# A nanobody loop against a NIPSNAP domain

The target was a NIPSNAP domain-containing protein from Alphaproteobacteria. Its site combined a helical surface, an acidic loop and neighbouring strands.

Target sequence: MIIDHRTYYTKAARTGDFLSLWERMALPYQMKYLEDFIGMFTCDVGDLSQIVHLWRYENQGERERRRTEMYQDPGWLQYIEELKASELLVKMENKILKPVSFSPMQ

The binder was a 121-residue nanobody, numbered here sequentially along the chain.

Starting design: EVQLVESGGGLVQAGGFLRLSCELRGSTFSRKAMAWFRQAPGKEREFVAGMSSSTTAAEFVKGRFTISRDNAKSTVYLQMSSLKPEDTAIYFCARMNSRILGRSDRLYPYWGRGTQVTVSS

Here is the predicted structure of the unmutated complex.
Amino acid sequence: MIIDHRTYYTKAARTGDFLSLWERMALPYQMKYLEDFIGMFTCDVGDLSQIVHLWRYENQGERERRRTEMYQDPGWLQYIEELKASELLVKMENKILKPVSFSPMQ
Amino acid sequence: EVQLVESGGGLVQAGGFLRLSCELRGSTFSRKAMAWFRQAPGKEREFVAGMSSSTTAAEFVKGRFTISRDNAKSTVYLQMSSLKPEDTAIYFCARMNSRILGRSDRLYPYWGRGTQVTVSS
Repeated sequence: MIIDHRTYYTKAARTGDFLSLWERMALPYQMKYLEDFIGMFTCDVGDLSQIVHLWRYENQGERERRRTEMYQDPGWLQYIEELKASELLVKMENKILKPVSFSPMQ
Repeated sequence: EVQLVESGGGLVQAGGFLRLSCELRGSTFSRKAMAWFRQAPGKEREFVAGMSSSTTAAEFVKGRFTISRDNAKSTVYLQMSSLKPEDTAIYFCARMNSRILGRSDRLYPYWGRGTQVTVSS
């Protein structure tokens, strides 16, 4: 089991605009193709531009296969075009995490 | 292709009971989330009950509706008791690719056609 911990950084005061775009145009395709959606979170204290969302996969091969399939969907490509045109995101990053032995998520 | 086939709807008098069934076809039956939603005329679709590794039900049906599964038949059930006229709706079965249950209908990519439940007073 692995966790894809994804962090998006928006322009100041633009997190709501990104969330609206993502919910409308990205969410349907992520739920169609990816594995376990854990949740999506805003930052209440600290860097308020941050949006975190977490995905659980059986392994890295499943993550890569599913994301590759999603990237080929015309609807996902349309989201990417809208995202680029919006200029809402400043930075995106991820971490691929593995559980330690006592983690309740295994 | 993934298919969800609901059955068991019908007309019942208030205080009665029904069992709805949802058979999964075209996919491996697993611990991925399956849920029942309902939609009354003129209202938004609302979560009724769901299961994955555990079960949960909406507050308005607590104690009256129970969700269960039969892995051998790839089927999820909604046992409905103490039915009220307010329970009249089309009941939909839904499934997502996540083992983590969600209550929002926007999280579910797969839906059945629905089965009508009508509760007369």

All structures and outcomes below came from computer prediction, and none was confirmed by experiment. Each step was built on the working design, the best sequence so far, and compared with it.

## CDR3 along the target's loop and helices

Step 1 was Asn97Ile/Ser98Lys. Binder Asn97 had hydrogen-bonded to the backbone of target Lys32, and Ser98 had rested against target Asp36. Put simply, the pair made the binder stick far less tightly in the prediction. No reliable pose emerged. Isoleucine's side chain cannot hydrogen-bond and lysine needs more room than serine, so either could have been responsible.

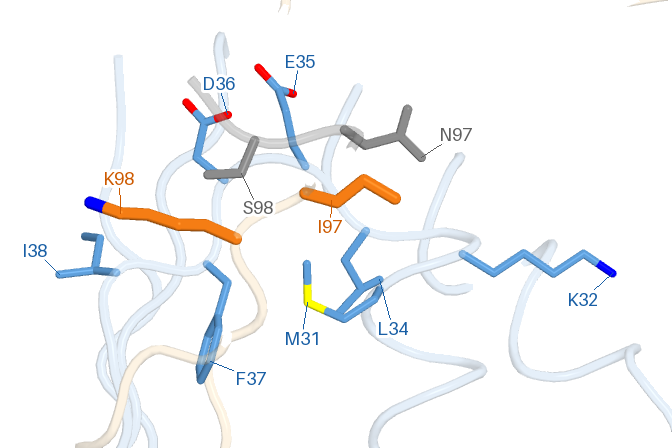
Asn97Ile/Ser98Lys laid onto the earlier pose near target Lys32, Asp36 and Phe37, with old side chains gray, new ones orange and target residues blue. Here and below, any dashes link polar atoms that lie close in one sampled model; the text follows the consensus of the predictions, so the two can differ.

Step 2 was Arg99Asn/Leu107Trp. Binder Arg99 had formed salt bridges with target Glu35 and Asp36, while Leu107 had nestled against target Leu27, Met31 and Phe37. The model's output was severely impaired binding, with no trustworthy placement. Losing a charge beside the acidic loop and crowding a hydrophobic patch were both plausible causes.

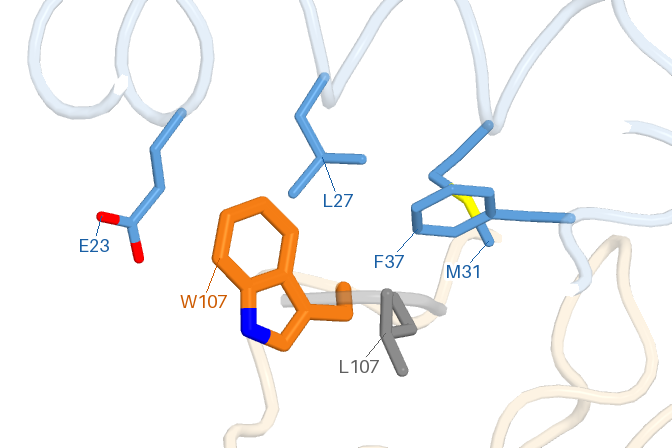
Leu107Trp with target Leu27, Met31 and Phe37.

Step 3 was Arg106Gln/Tyr110Lys. Binder Arg106 had lain against target Glu23 in a salt bridge, and Tyr110 had only grazed target Lys32. Once both changes were in, predicted affinity was much lower, and the pose was uncertain. Glutamine lacks arginine's charge, and the new lysine may also have been repelled by the target's.

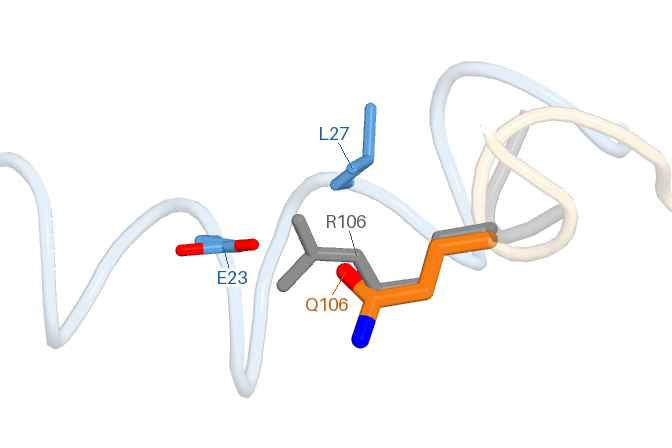
Arg106Gln laid onto the earlier pose beside target Glu23 and Leu27.

Step 4, Ser98Lys/Arg106His, replaced the binder residues touching target Asp36 and Glu23, respectively. The outcome was a strongly destabilized complex in the model, again without a dependable pose. Histidine is shorter than arginine and mostly neutral, so it probably served Glu23 poorly, though Lys98 could equally have done the damage.

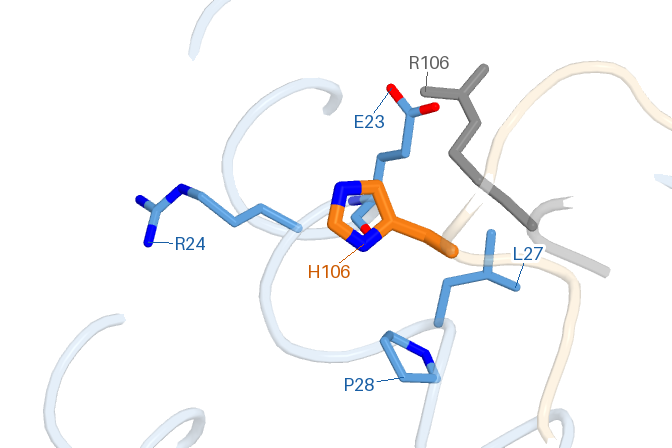
Arg106His with target Glu23, Arg24, Leu27 and Pro28.

## The edges of the interface

Step 5 was Ser104Arg, at a binder position with no consistent target contact. When this change was made, predicted binding stayed about where it was. Arg104 formed a salt bridge with target Glu23, and binder Asn97 gained hydrogen bonds to the backbone of target Leu34 and Asp36. The extra charge may have added little because Arg106 already paired with Glu23. The starting sequence remained the working design.

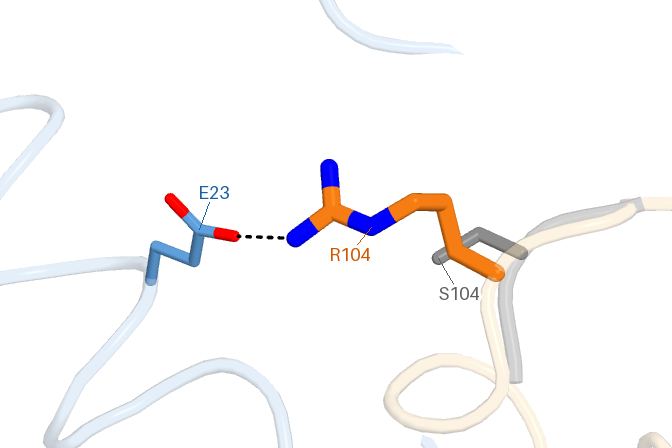
Ser104Arg with target Glu23.

Step 6 was Tyr108Phe, another binder position without a lasting contact. In summary, it was a predicted improvement, and it entered the working design. Phe108 made no regular contact either, so the contacts did not explain the gain. Removing the hydroxyl might have helped the loop settle against the nanobody itself.

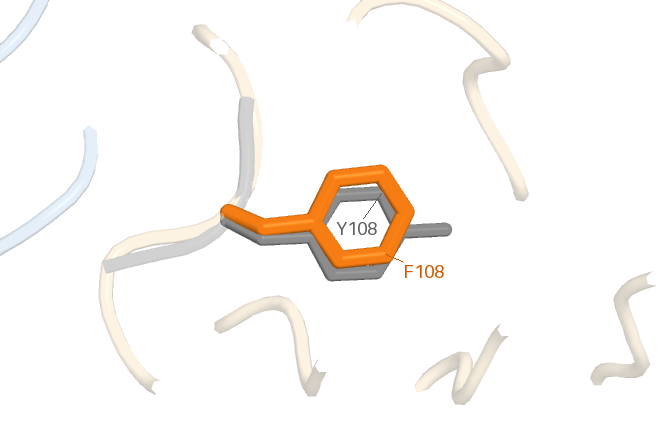
Tyr108Phe, with no target residue close enough to be drawn.

## Around the target's acidic loop

Step 7 was Lys32Tyr/Arg106Val. In the working design, the binder's own Lys32, in CDR1, had formed a salt bridge with target Glu35 while lying near the like-charged target Arg66. Binder Arg106 had paired with target Glu23. In plain terms, the variant was predicted to hold on far more weakly, and it had no convincing pose. Giving up positive charge at both acidic spots probably outweighed any relief near Arg66.

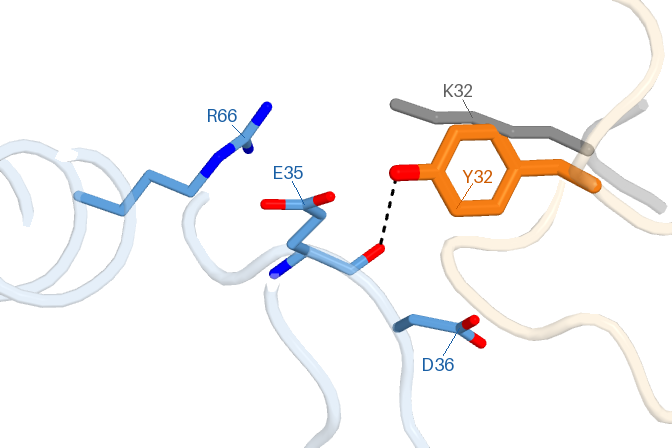
Binder Lys32Tyr with target Glu35, Asp36 and Arg66.

Step 8 was Ser98Arg/Tyr110Glu. Binder Ser98 had touched target Asp36 and hydrogen-bonded to the backbone of target Phe37, while Tyr110 had brushed target Lys32. The model returned badly impaired binding and could not place the binder with confidence. Both new charges looked complementary to their target neighbours, but arginine may not have fitted, or the binder may have needed its tyrosine ring.

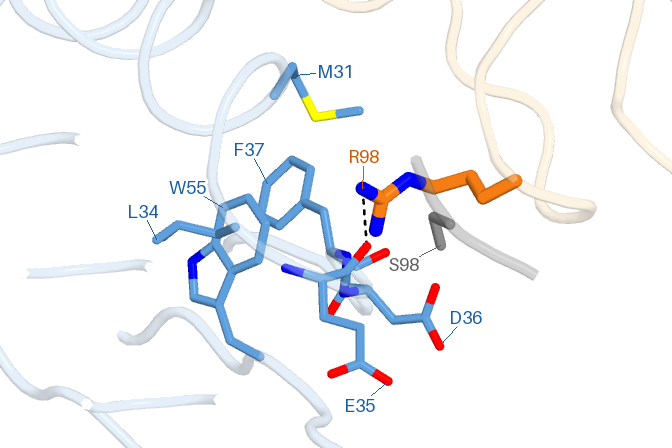
Ser98Arg with target Met31, Glu35, Asp36 and Phe37.

Step 9 was Asn97Lys/Pro109Met. Binder Asn97 had hydrogen-bonded to the backbone of target Met31 and Lys32, and Pro109 had leaned on those same residues. With this pair in the sequence, expected affinity was lower. Met109 kept proline's partners, but Lys97 bonded only to the Lys32 backbone, and binder Ser98 lost its hold on target Asp36 and Phe37. The loop had probably shifted, though neither change could be singled out.

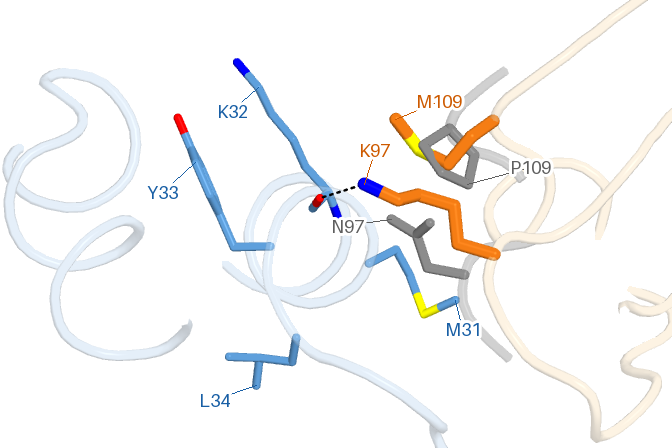
Asn97Lys/Pro109Met with target Met31, Lys32, Tyr33 and Leu34.

Step 10 was Ser98Thr alone, at the binder residue tucked against target Asp36 and the Phe37 backbone. The computed outcome was a greatly destabilized complex, with no credible pose. Threonine keeps the hydroxyl and adds only a methyl group, which suggested a very tight space. That reading also fitted the earlier lysine and arginine variants.

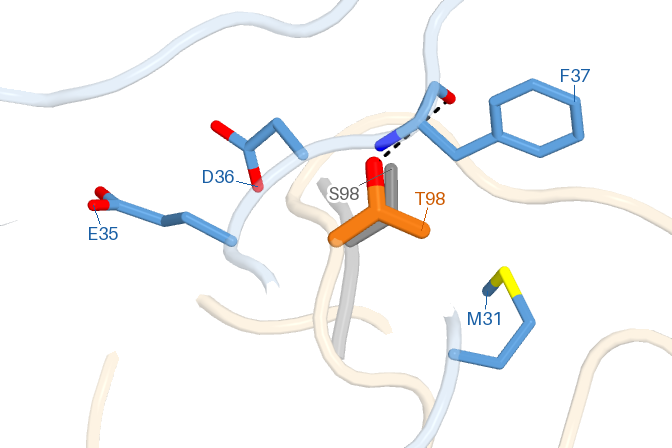
Ser98Thr with target Met31, Glu35, Asp36 and Phe37.

## Toward the target's strands

Step 11 was Ile100Phe. Binder Ile100 had touched only target Ile38. On making this change, predicted binding went up, and Phe100 was carried forward alongside Phe108. The ring lay against target Asp36, Ile38, Arg56 and Met105. Binder Lys32 also gained a salt bridge with target Asp36 and was no longer near Arg66, while binder Arg99 settled against target Arg56. The broad ring probably covered surface that isoleucine could not reach.

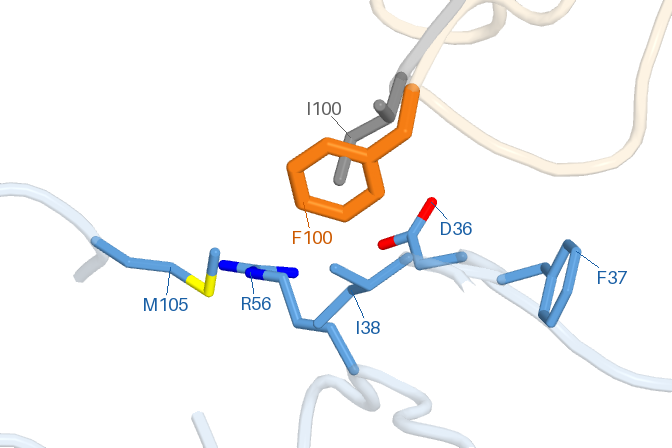
Ile100Phe with target Asp36, Ile38, Arg56 and Met105.

Step 12 was Arg99Gly. Binder Arg99 had by now formed salt bridges with target Asp36 and Glu58, lain along Asp36 and the like-charged Arg56, and made a backbone hydrogen bond to Asp36. The verdict was a large predicted setback. Gly99 kept only the backbone bond, binder Lys32 lost its salt bridge with target Glu35, and binder Asn97 switched partners. Arginine's charge and length were probably worth more than any repulsion from Arg56, and glycine may also have loosened the loop.

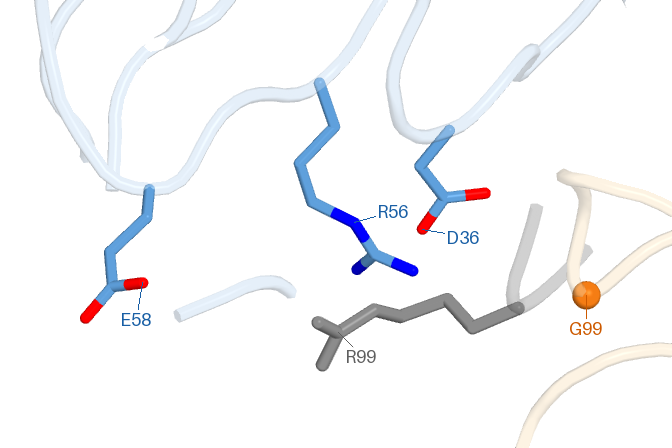
Arg99Gly with target Asp36, Arg56 and Glu58.

Step 13 was Phe100Gly, removing the binder ring that had covered target Asp36, Ile38, Arg56 and Met105. Simply put, the modelled binder stuck much less tightly. Gly100 kept no stable contact, and binder Lys32 lost its salt bridges with target Glu35 and Asp36. Together with step 11, this suggested that the position rewarded a large hydrophobic side chain, which perhaps also steadied nearby contacts.

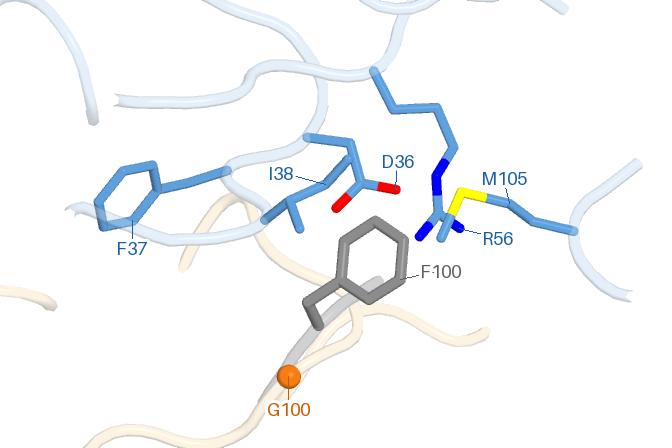
Phe100Gly with target Asp36, Ile38, Arg56 and Met105.

## Between the helical surface and the loop

Step 14 was Arg106Val on its own, replacing the binder side chain that had lain against target Glu23 and paired with its charge. The model indicated heavily impaired binding. Val106 only skimmed target Leu27, Pro28 and Met31, and binder Lys32 again lost its salt bridges. A short, neutral side chain apparently could not stand in for arginine, consistent with the earlier glutamine and histidine variants.

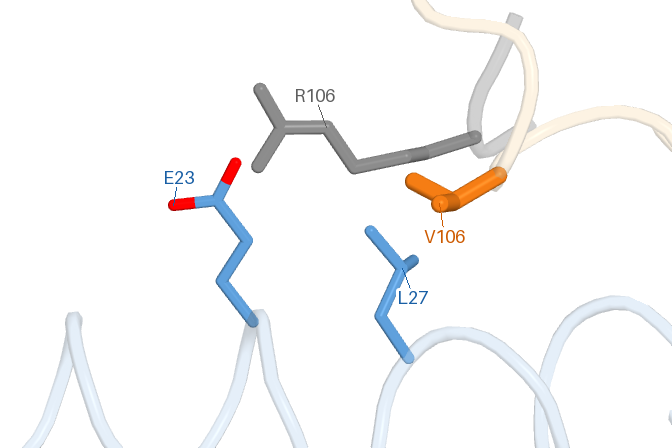
Arg106Val with target Glu23 and Leu27.

Step 15 was Ser98His/Leu107Trp. Binder Ser98 had sat against target Asp36 and the Phe37 backbone, and Leu107 against target Leu27, Met31 and Phe37. Once these were introduced, computed affinity was far lower, and the binder had no well-defined position. Both changes added bulk near Phe37, so crowding was a likely cause. Tryptophan was never tried alone, which left its share unknown.

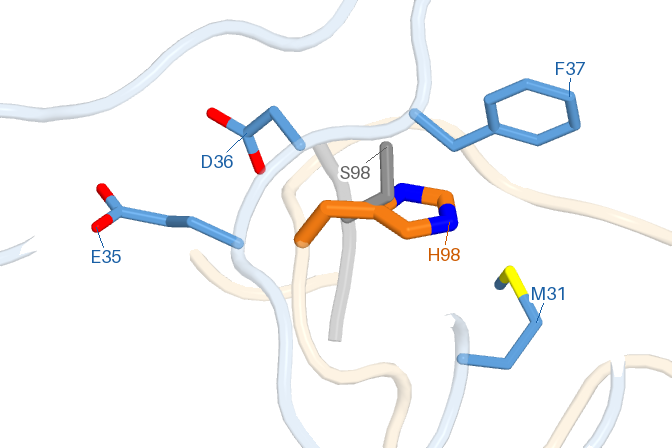
Ser98His with target Met31, Glu35, Asp36 and Phe37.

Step 16 was Ser98Pro/Phe100Ile. Binder Ser98 had touched target Asp36 and bonded to the Phe37 backbone, while Phe100 had spread from target Asp36 and Ile38 to Arg56 and Met105. The predicted result was a much less stable complex. Pro98 touched target Met31, Asp36 and Phe37 but made no hydrogen bond, Ile100 reached only Ile38, and binder Lys32 lost its salt bridges. Undoing step 11 probably explained part of the loss, and proline, which cannot donate a hydrogen bond, may have added to it.

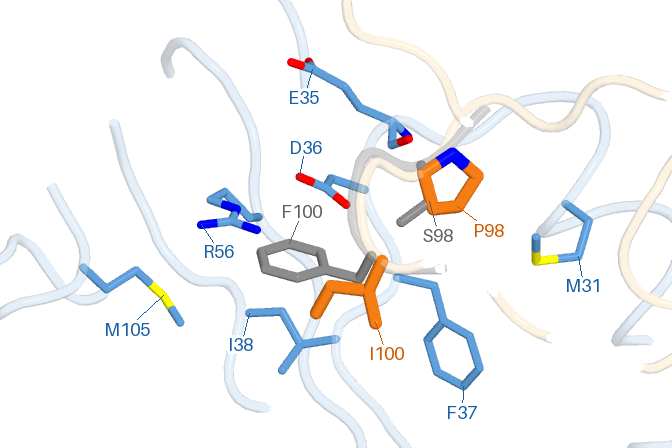
Ser98Pro/Phe100Ile with target Asp36, Phe37, Ile38, Arg56 and Met105.

Step 17 was Ser104Arg/Pro109Ile. Binder Ser104 had made no persistent contact, and Pro109 had rested on target Met31 and Lys32. With these changes made, predicted binding rose, and both were kept. Arg104 formed a salt bridge with target Glu23, and Ile109 touched the same residues as proline had. Ser104Arg had been neutral in step 5, which hinted at a better fit from isoleucine. The working design had changed since then, however, so the gain could be credited only to the pair.

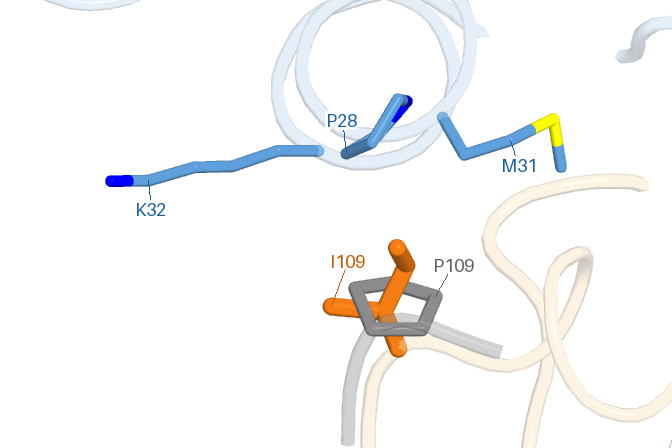
Pro109Ile with target Pro28, Met31 and Lys32.

## What this target wanted from a binder

The best design overall carried Ile100Phe/Ser104Arg/Tyr108Phe/Pro109Ile. It was predicted to bind far better than the starting sequence, and its interface was modelled with confidence.

Final design: EVQLVESGGGLVQAGGFLRLSCELRGSTFSRKAMAWFRQAPGKEREFVAGMSSSTTAAEFVKGRFTISRDNAKSTVYLQMSSLKPEDTAIYFCARMNSRFLGRRDRLFIYWGRGTQVTVSS

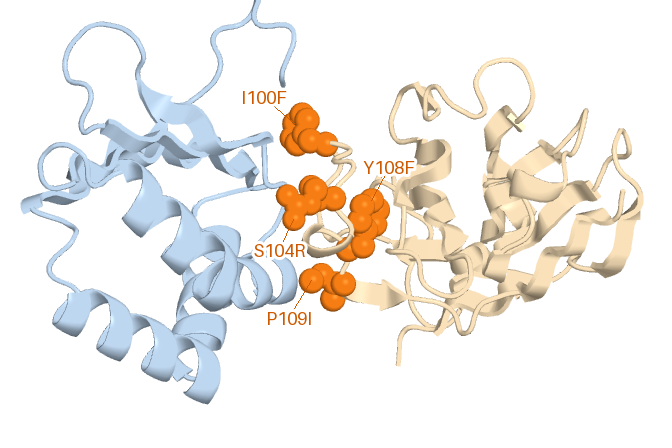
The final complex, with the target pale blue, the binder pale orange and the side chains that differ from the start as orange spheres.

The predictions favored positive side chains facing the target's acidic residues. Binder Arg99 paired with target Asp36 and Glu58, and binder Lys32 with target Glu35 and Asp36. At target Glu23, binder Arg104 supplied the final salt bridge, while Arg106 lay against the glutamate and hydrogen-bonded to its backbone.

They also favored hydrophobic side chains of suitable size. Binder Phe100 covered target Asp36, Phe37, Ile38, Arg56 and Met105. Binder Leu107 met target Leu27, Met31 and Phe37, and Ile109 met target Met31 and Lys32. Away from the target, phenylalanine was preferred to tyrosine at binder position 108.

Between these anchors, small polar residues held the target's backbone: binder Asn97 at Met31 and Lys32, and binder Ser98 at Phe37. The predictions argued most clearly against replacing binder Ser98, even with threonine, against shrinking Phe100, and against trading Arg99 or Arg106 for short neutral residues. Replacements of binder Lys32, Asn97, Leu107 and Tyr110 fared poorly only in combinations, so the case against them was less certain.